Engineer: What is the target, and where does the binder sit on it?

Analyst: It is a CBS domain-containing protein from Bacillota. The site is a largely helical surface with adjoining loops and strands, and the partner is a 67-residue minibinder. None of these binders has been made or assayed, so all structures and binding effects are predictions.

Engineer: The target sequence is MPSEAKIKDFMISMSDYPTISINKTLGQAVKIMSNMAKEKGYRWVIVLDESGRLAGFLTMRNVFECINDLIPELSDWMAIYTKAQLIKHTTLDQCIHPLVNISVQESDHPVKAADMILKHRVTILPVLNEHSEVVGIIRPVDIMQFIDKLFND

The starting binder is SISEDYEAKREALWDQVRAAGELTDELLQAYLAAFAEWRRALRAAGLDRYGYENGYYSGKNSYWDDQ

Here is the predicted structure of the unmutated complex.
């Protein structure tokens, strides 16, 4: 029944989605994102703190912005080498955008996810369980599956 | 501004790398520290990398890509 629909029925489970620890380096994140985009087409990585709780999201745009903030130019070999060393040693906690505490519960109705996406103008929402652990993510395209089911009654 | 201070430090560090002809361990650590200090200052002030209050673009002119 549409009134009984739950976000967990439409979300992408965390077991099927890439994660990375906030203590990893920018270079390690580039590796994961390169493989992720090539194989699955996902555009975000879930960033977790040391306790396994949500610390934020990392997008390819965030990575490019962070790399550019270190040294914006590739003028010569020394600049390229210096940028490579900085990428190798910069941790992700320095590169993610500050987390806005915007999330939904896996037991919430999909309409709540739609409302949150519109209200906060985000393109991805973390899905938490009752213990505030990340169990998945939900996107506008995932909510379209719920909407489609409404019309196939 | 917070970002202008960082940009000045970054330029000074780059000048030192060029003058030394190498990226020494001391210069690498100074770079990492300057970047971390900049990001920490932005967070303490509630600002994004462009110097705007966090959420400014998402609440006013969202260009969140892509799906």
């Amino acid at each position: 029944m549409p009134s009984e629909a739950k976000i967990k029925d439409f979300m992408i489970s965390m077991s099927d989605y890439p994660t990375i620890s906030i203590n990893k380096t920018l270079g390690q994140a580039v590796k994961i994102m390169s493989n992720m985009a090539k194989e699955k087409g996902y555009r975000w990585v879930i960033v977790l703190d040391e306790s396994g709780r949500l610390a934020g999201f990392l997008t390819m745009r965030n990575v490019f912005e962070c790399i550019n903030d270190l040294i914006p130019e590739l003028s010569d070999w020394m600049a390229i080498y210096t940028k490579a060393q900085l990428i190798k040693h910069t941790t992700l906690d320095q590169c993610i955008h500050p987390l806005v505490n915007i999330s939904v519960q896996e037991s919430d109705h999909p309409v709540k996810a739609a409302d949150m996406i519109l209200k906060h103008r985000v393109t991805i929402l973390p899905v938490l369980n009752e213990h505030s652990e990340v169990v998945g993510i939900i996107r506008p395209v995932d909510i379209m599956q719920f909407i489609d089911k409404l019309f196939n009654d | 501004s917070i970002s202008e201070d960082y940009e000045a430090k970054r330029e000074a560090l780059w000048d030192q790398v060029r003058a030394a002809g190498e990226l020494t361990d001391e210069l690498l650590q100074a770079y990492l520290a300057a970047f971390a200090e900049w990001r920490r200052a932005l967070r303490a002030a509630g600002l994004d990398r462009y110097g705007y209050e966090n959420g400014y673009y998402s609440g006013k002119n969202s260009y969140w890509d892509d799906q």

If we swap in Y31V, does the binder hold on any differently?

Analyst: Yes, its predicted hold weakens. Tyr31, in the binder's second helix, rests against the target's Ile71, Thr82 and Leu86. Valine keeps only Leu86, the pose shifts, and binder Leu28 leaves target Gln85. Valine is short and branches beside the backbone, which may suit this helical position poorly.

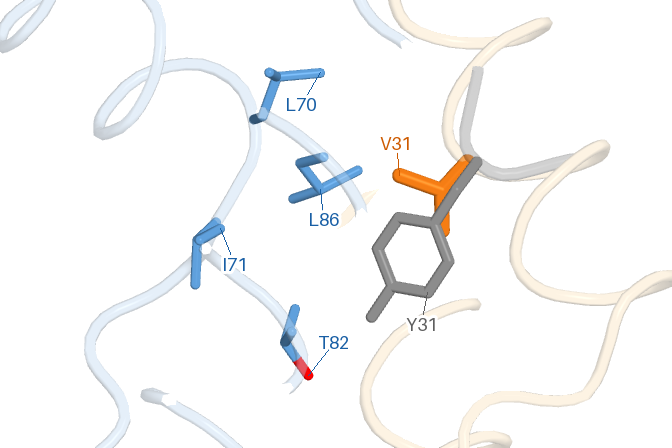
Y31V near target Leu70, Ile71, Thr82 and Leu86, with the old side chain gray, the new one orange and target residues blue. Here and below, any dashes link polar atoms that lie close in one sampled model; the text counts only contacts that most of the models share.

Engineer: Would a mutant with Y6I and D65H bind better or worse than the starting design?

Analyst: Worse; modelled binding drops. Tyr6 in the first helix hydrogen-bonds to the backbone of target Asp69, which isoleucine's side chain cannot do. Binder position 65, in a loop, only grazes the target either way. The pose moves, taking binder Trp14 off target Met78 and Ala79. The lost bond is a plausible cause, but the changes aren't separated.

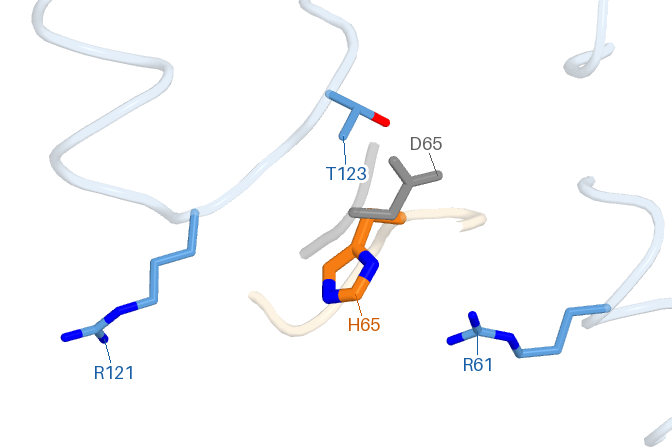
D65H near target Arg61, Arg121 and Thr123, with the old binder laid onto the new pose.

Engineer: What happens to predicted affinity with A36P and S62K?

Analyst: It falls sharply. Originally, Ala36 just brushes target Gln94, and Ser62 brushes target Arg121. The mutant cannot be placed reliably, so its contacts are unknown. Proline could disrupt the second helix, and lysine could repel Arg121; either or both may be responsible.

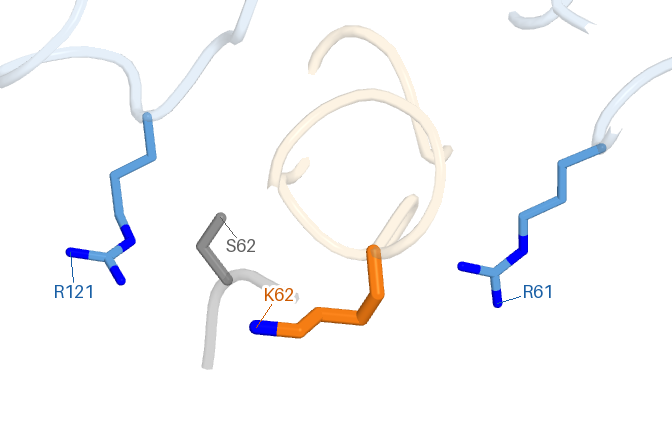
S62K near target Arg61 and Arg121, with the mutant laid onto the earlier design's pose.

Engineer: Do R39K and D66P alter the binder's grip?

Analyst: Not really; the computed grip is about the same. Arg39 in the second helix lies against target Gln94 and hydrogen-bonds to its backbone. Lysine instead forms a salt bridge with target Asp69, perhaps compensating, while the pose shifts and binder Tyr50 loses its bond to target Glu65. Neither residue at loop position 66 makes lasting contact.

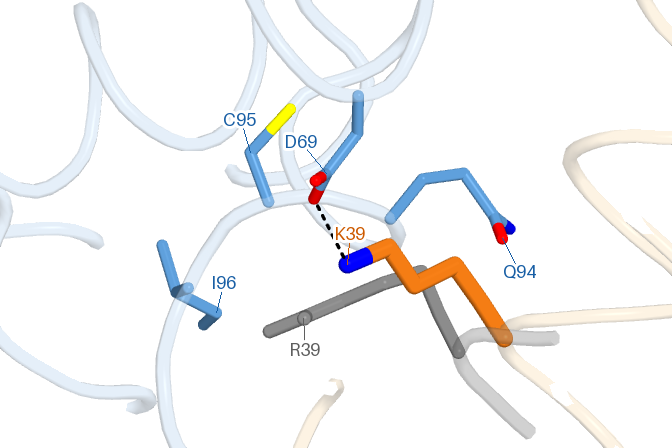
R39K beside target Asp69, Gln94, Cys95 and Ile96.

Engineer: Is R39Y better or worse for binding?

Analyst: Worse, by prediction. Tyrosine still leans on target Gln94, but has neither arginine's backbone hydrogen bond nor lysine's salt bridge. That suggests the position needs a polar interaction, which a long, positive side chain can supply.

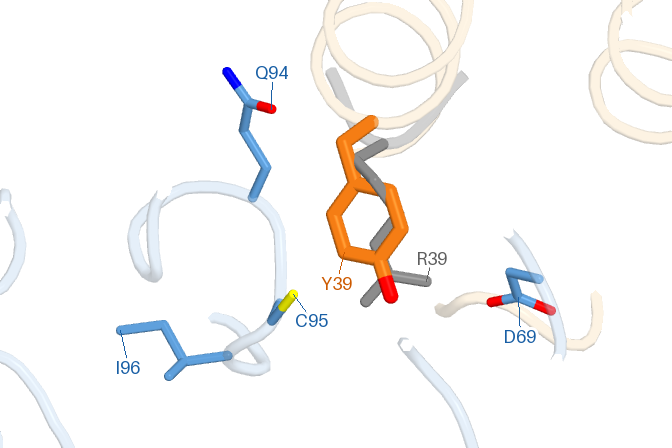
R39Y beside target Asp69, Gln94, Cys95 and Ile96.

Engineer: Describe the effect of L32W with N54M.

Analyst: Predicted affinity falls steeply. Leu32 in the second helix fits against target Leu86 and His89, and Asn54 in a loop meets target Pro98. No trustworthy pose emerges for the mutant. Tryptophan may be too bulky there, though methionine's contribution cannot be ruled out.

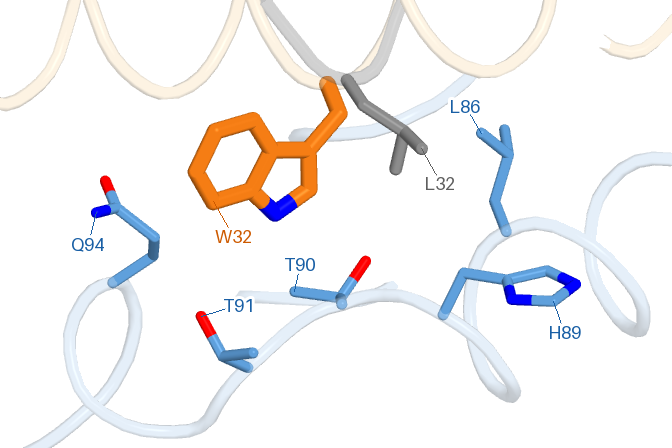
L32W among target Leu86, His89, Thr90, Thr91 and Gln94.

Engineer: With S58Y and W64Q, does it hold on differently?

Analyst: Not appreciably, in the prediction. Ser58 in the third helix has no persistent partner, whereas tyrosine reaches target His97 and Val100. In the following loop, Trp64 lies against target Arg121; glutamine moves to target Val122 and Thr123, hydrogen-bonding with the latter. The new contacts don't explain the lack of gain, so the starting binder remains the working design.

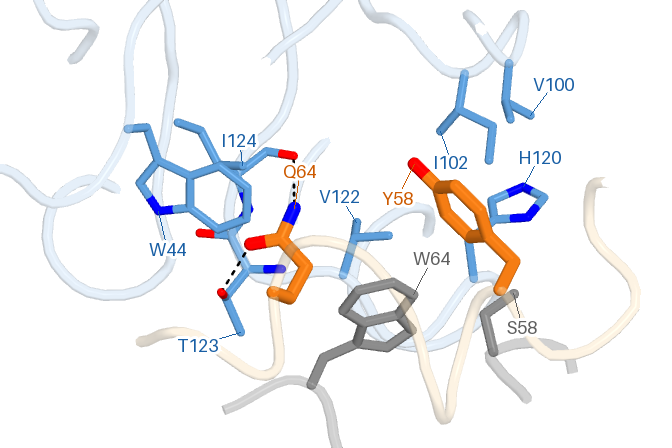
W64Q and S58Y near target Trp44, Val100, Ile102, His120, Val122, Thr123 and Ile124.

Engineer: Would Y31L bind better or worse?

Analyst: Better; predicted binding improves, and this becomes the working design. Leucine only skims target Ile71, Thr82 and Leu86, where tyrosine sat firmly, but binder Leu28 gains contact with Leu86. Leucine is longer than valine and favors helices, so it may let the helix settle without the ring's bulk.

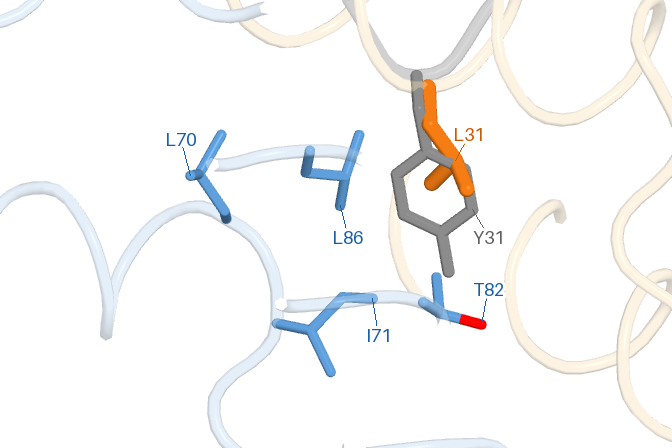
Y31L near target Leu70, Ile71, Thr82 and Leu86.

Engineer: How does affinity respond to L28N?

Analyst: Predicted affinity drops a long way. Leu28 in the second helix nestles against target Gln85 and Leu86, while asparagine scarcely reaches them or target His89. Binder Arg18 gains a salt bridge to target Asp76 and binder Leu31 meets Leu86, without rescuing it. A short polar group probably cannot replace this hydrophobic cover.

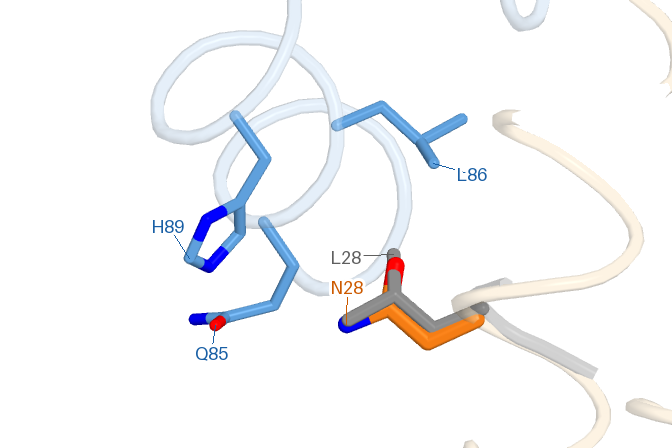
L28N beside target Gln85, Leu86 and His89.

Engineer: Do R49T and Y63M change the hold?

Analyst: No, the expected hold is much as before. Both sit in loops. Threonine gives up Arg49's contact with target Glu65 and salt bridge with target Asp69, and methionine trades Tyr63's contact with target His97 for target Arg121. In the shifted pose, binder Arg43 hydrogen-bonds to the backbone of target Ile96, possibly offsetting the losses. Neither change is kept.

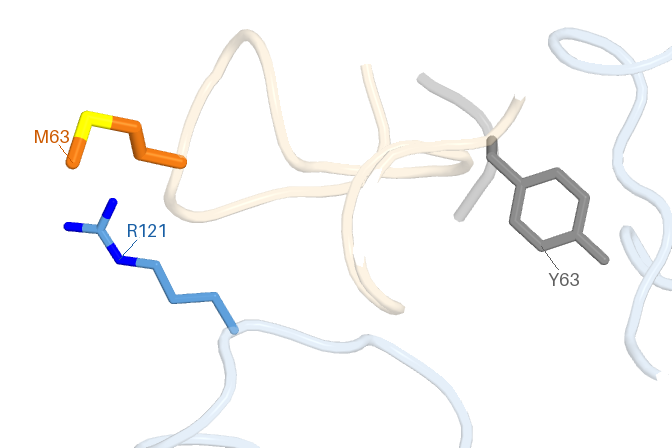
Y63M beside target Arg121, with the old binder laid onto the new pose.

Engineer: Is a mutant with W14L and W64Y better or worse than the working design?

Analyst: Better in computed binding, so both changes join Y31L. In the first helix, Leu14 keeps tryptophan's contacts with target Ile71, Ala79 and Thr82 but releases Met78. Trp64 touches target Phe57 and Val122 in the working design; tyrosine adds Ile102 and Ile124, and hydrogen-bonds to Val100's backbone. Its own backbone bonds with target Thr123.

Binder Arg18 also engages target Ser75 and Asp76, and binder Leu31 takes over from Leu28 against target Leu86. A ring with a hydroxyl seems suited to hydrophobic strands with available backbone, but neither change can take the credit alone.

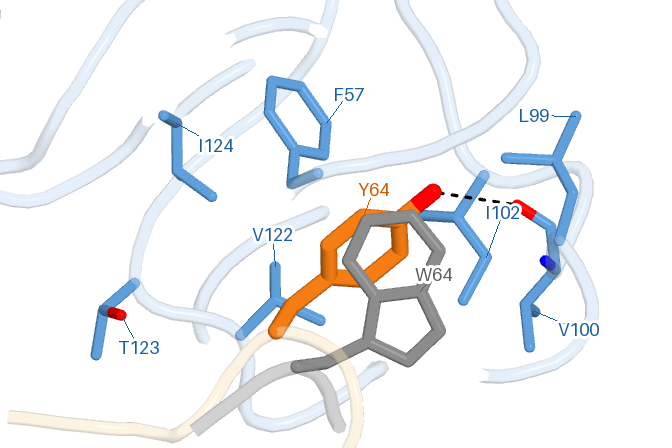
W64Y among target Phe57, Leu99, Val100, Ile102, Val122, Thr123 and Ile124.

Engineer: What does V17T do to affinity?

Analyst: Predicted affinity holds steady, and valine stays. Similar in shape, threonine keeps this first-helix contact with target Met78, which binder Arg18 now joins. Farther away, binder Tyr63 and Tyr64 lose some contacts. Shape may matter more than polarity here.

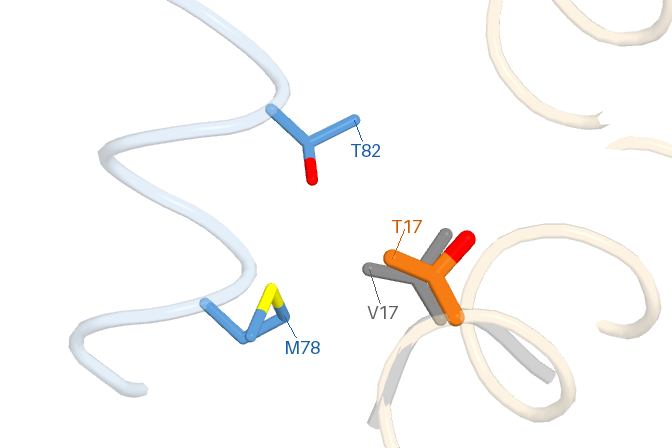
V17T beside target Met78 and Thr82.

Engineer: Does the grip differ with F35Y and K60H?

Analyst: Hardly, as modelled. Phe35 in the second helix touches target Cys66, Asp69, Leu70, Thr90 and Gln94; tyrosine retains Leu70, Thr90 and Gln94 in a shifted pose. In the third helix, histidine loses Lys60's glancing contact with target His120 and Arg121. Binder Tyr63 and Tyr64 again shed contacts, apparently at little net cost.

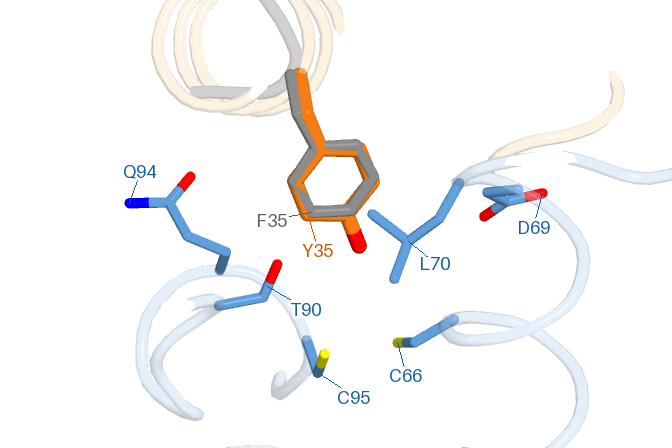
F35Y among target Cys66, Asp69, Leu70, Thr90, Gln94 and Cys95.

Engineer: Would F35H alone be better or worse?

Analyst: Neither; predicted binding is about level. The smaller, more polar ring keeps only target Leu70 and Gln94, and the binder's Tyr63 and Tyr64 loosen somewhat. A ring against Leu70 and Gln94 may be enough. Phe35 stays.

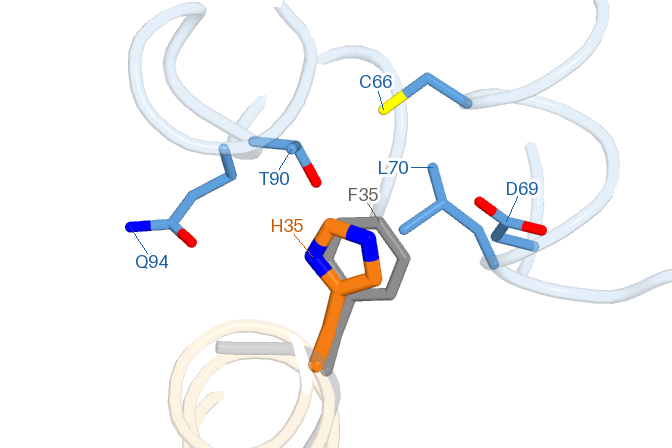
F35H among target Cys66, Asp69, Leu70, Thr90 and Gln94.

Engineer: Describe the effect of L23A.

Analyst: Predicted affinity falls. Leu23, in the loop between the first and second helices, spans target Tyr81, Thr82 and Gln85. Alanine reaches only Tyr81, and a new contact between binder Asn61 and target Val100 doesn't make up for it. Leucine's reach along the target helix probably matters.

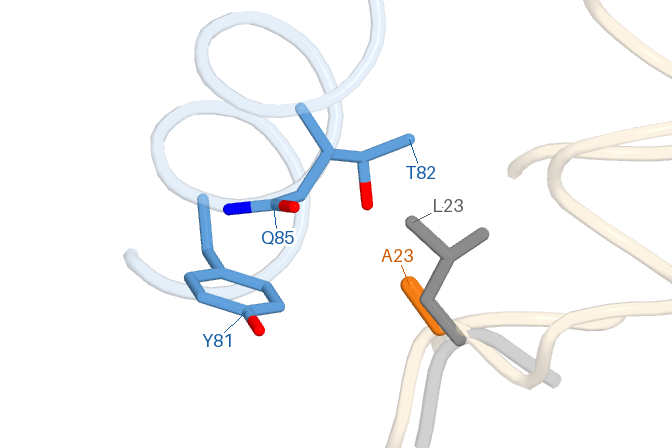
L23A beside target Tyr81, Thr82 and Gln85.

Engineer: If we swap in Q67W, does the hold change?

Analyst: Not really, in the prediction. The binder's C-terminal residue leaves target Trp44 for Arg61 and Phe64, and binder Asp66's backbone bonds to target Arg43. Meanwhile binder Tyr64 loses target Ile102 and Val122. It looks like an even trade, and glutamine remains.

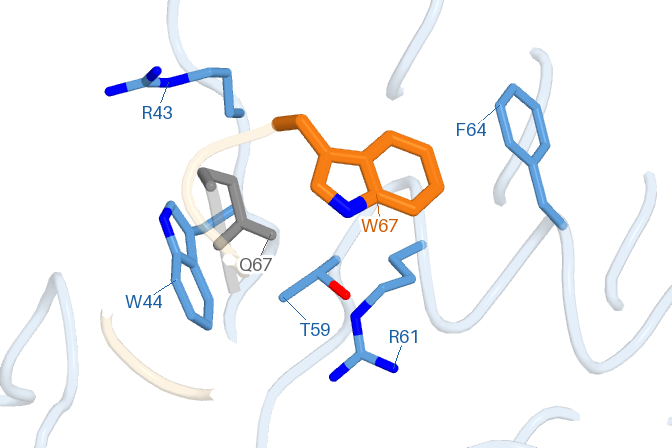
Q67W near target Arg43, Trp44, Thr59, Arg61 and Phe64.

Engineer: Does E11P bind better or worse?

Analyst: Worse; expected binding drops. Glu11 only grazes target Pro72, and proline has no stable contact. But the pose shifts: binder Tyr6 and Arg10 lose their bonds to target Asp69's backbone, turning to target Leu70 and Glu73 respectively, and binder Leu14 leaves target Ala79. Proline lacks the backbone hydrogen a helix needs, so it probably distorts the first helix.

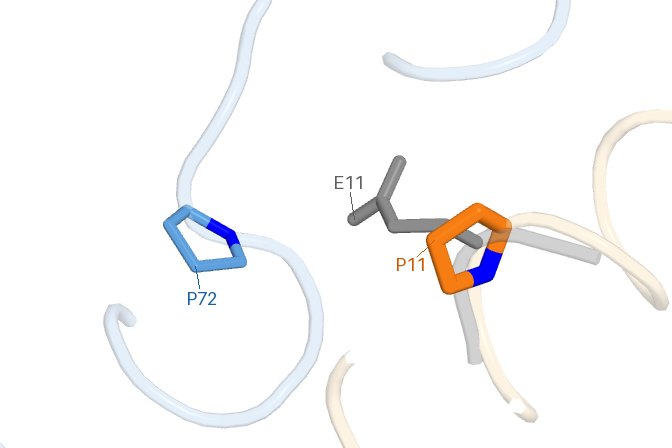
E11P beside target Pro72.

Engineer: Which design comes out best?

Analyst: The one with Y31L, W14L and W64Y. It is predicted to bind far better than the start, with a confidently modelled interface.

Its sequence is SISEDYEAKREALLDQVRAAGELTDELLQALLAAFAEWRRALRAAGLDRYGYENGYYSGKNSYYDDQ

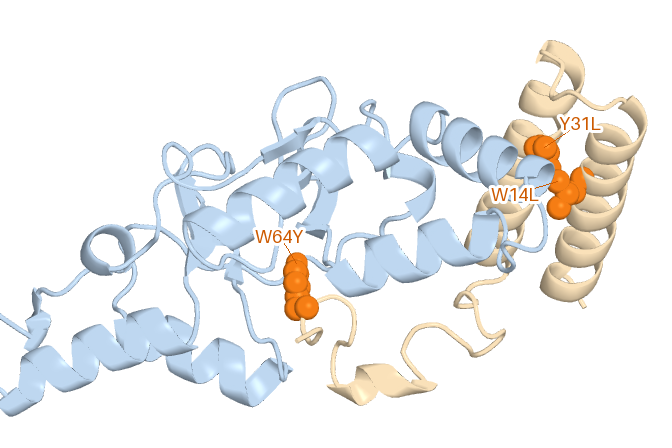
The whole final complex, with the target pale blue, the binder pale orange and side chains that differ from the start as orange spheres.

Engineer: So what does this target want from a binder?

Analyst: The predictions favor leucines at binder positions 23, 28 and 31, along the target helix from Tyr81 to His89, with Leu32 retained beside them. They favor Leu14 together with Tyr64, the latter combining hydrophobic contact near target Phe57 with hydrogen bonds to Val100 and Thr123. Binder position 39 does best with arginine or lysine, and the best design keeps its Tyr6 and Arg10 bonded to target Asp69's backbone. Binder position 35 accepts several rings, and positions 17 and 67 have some latitude.

They argue against shortening binder Leu23, making Leu28 small and polar, valine at 31, tyrosine at 39 and proline within the contacting helices. Proline at 36, tryptophan at 32 and losing Tyr6 are suspect, though each appears only alongside another change. Added contacts alone don't ensure better predicted binding; a moderate side chain that lets its neighbors settle can outperform a larger one.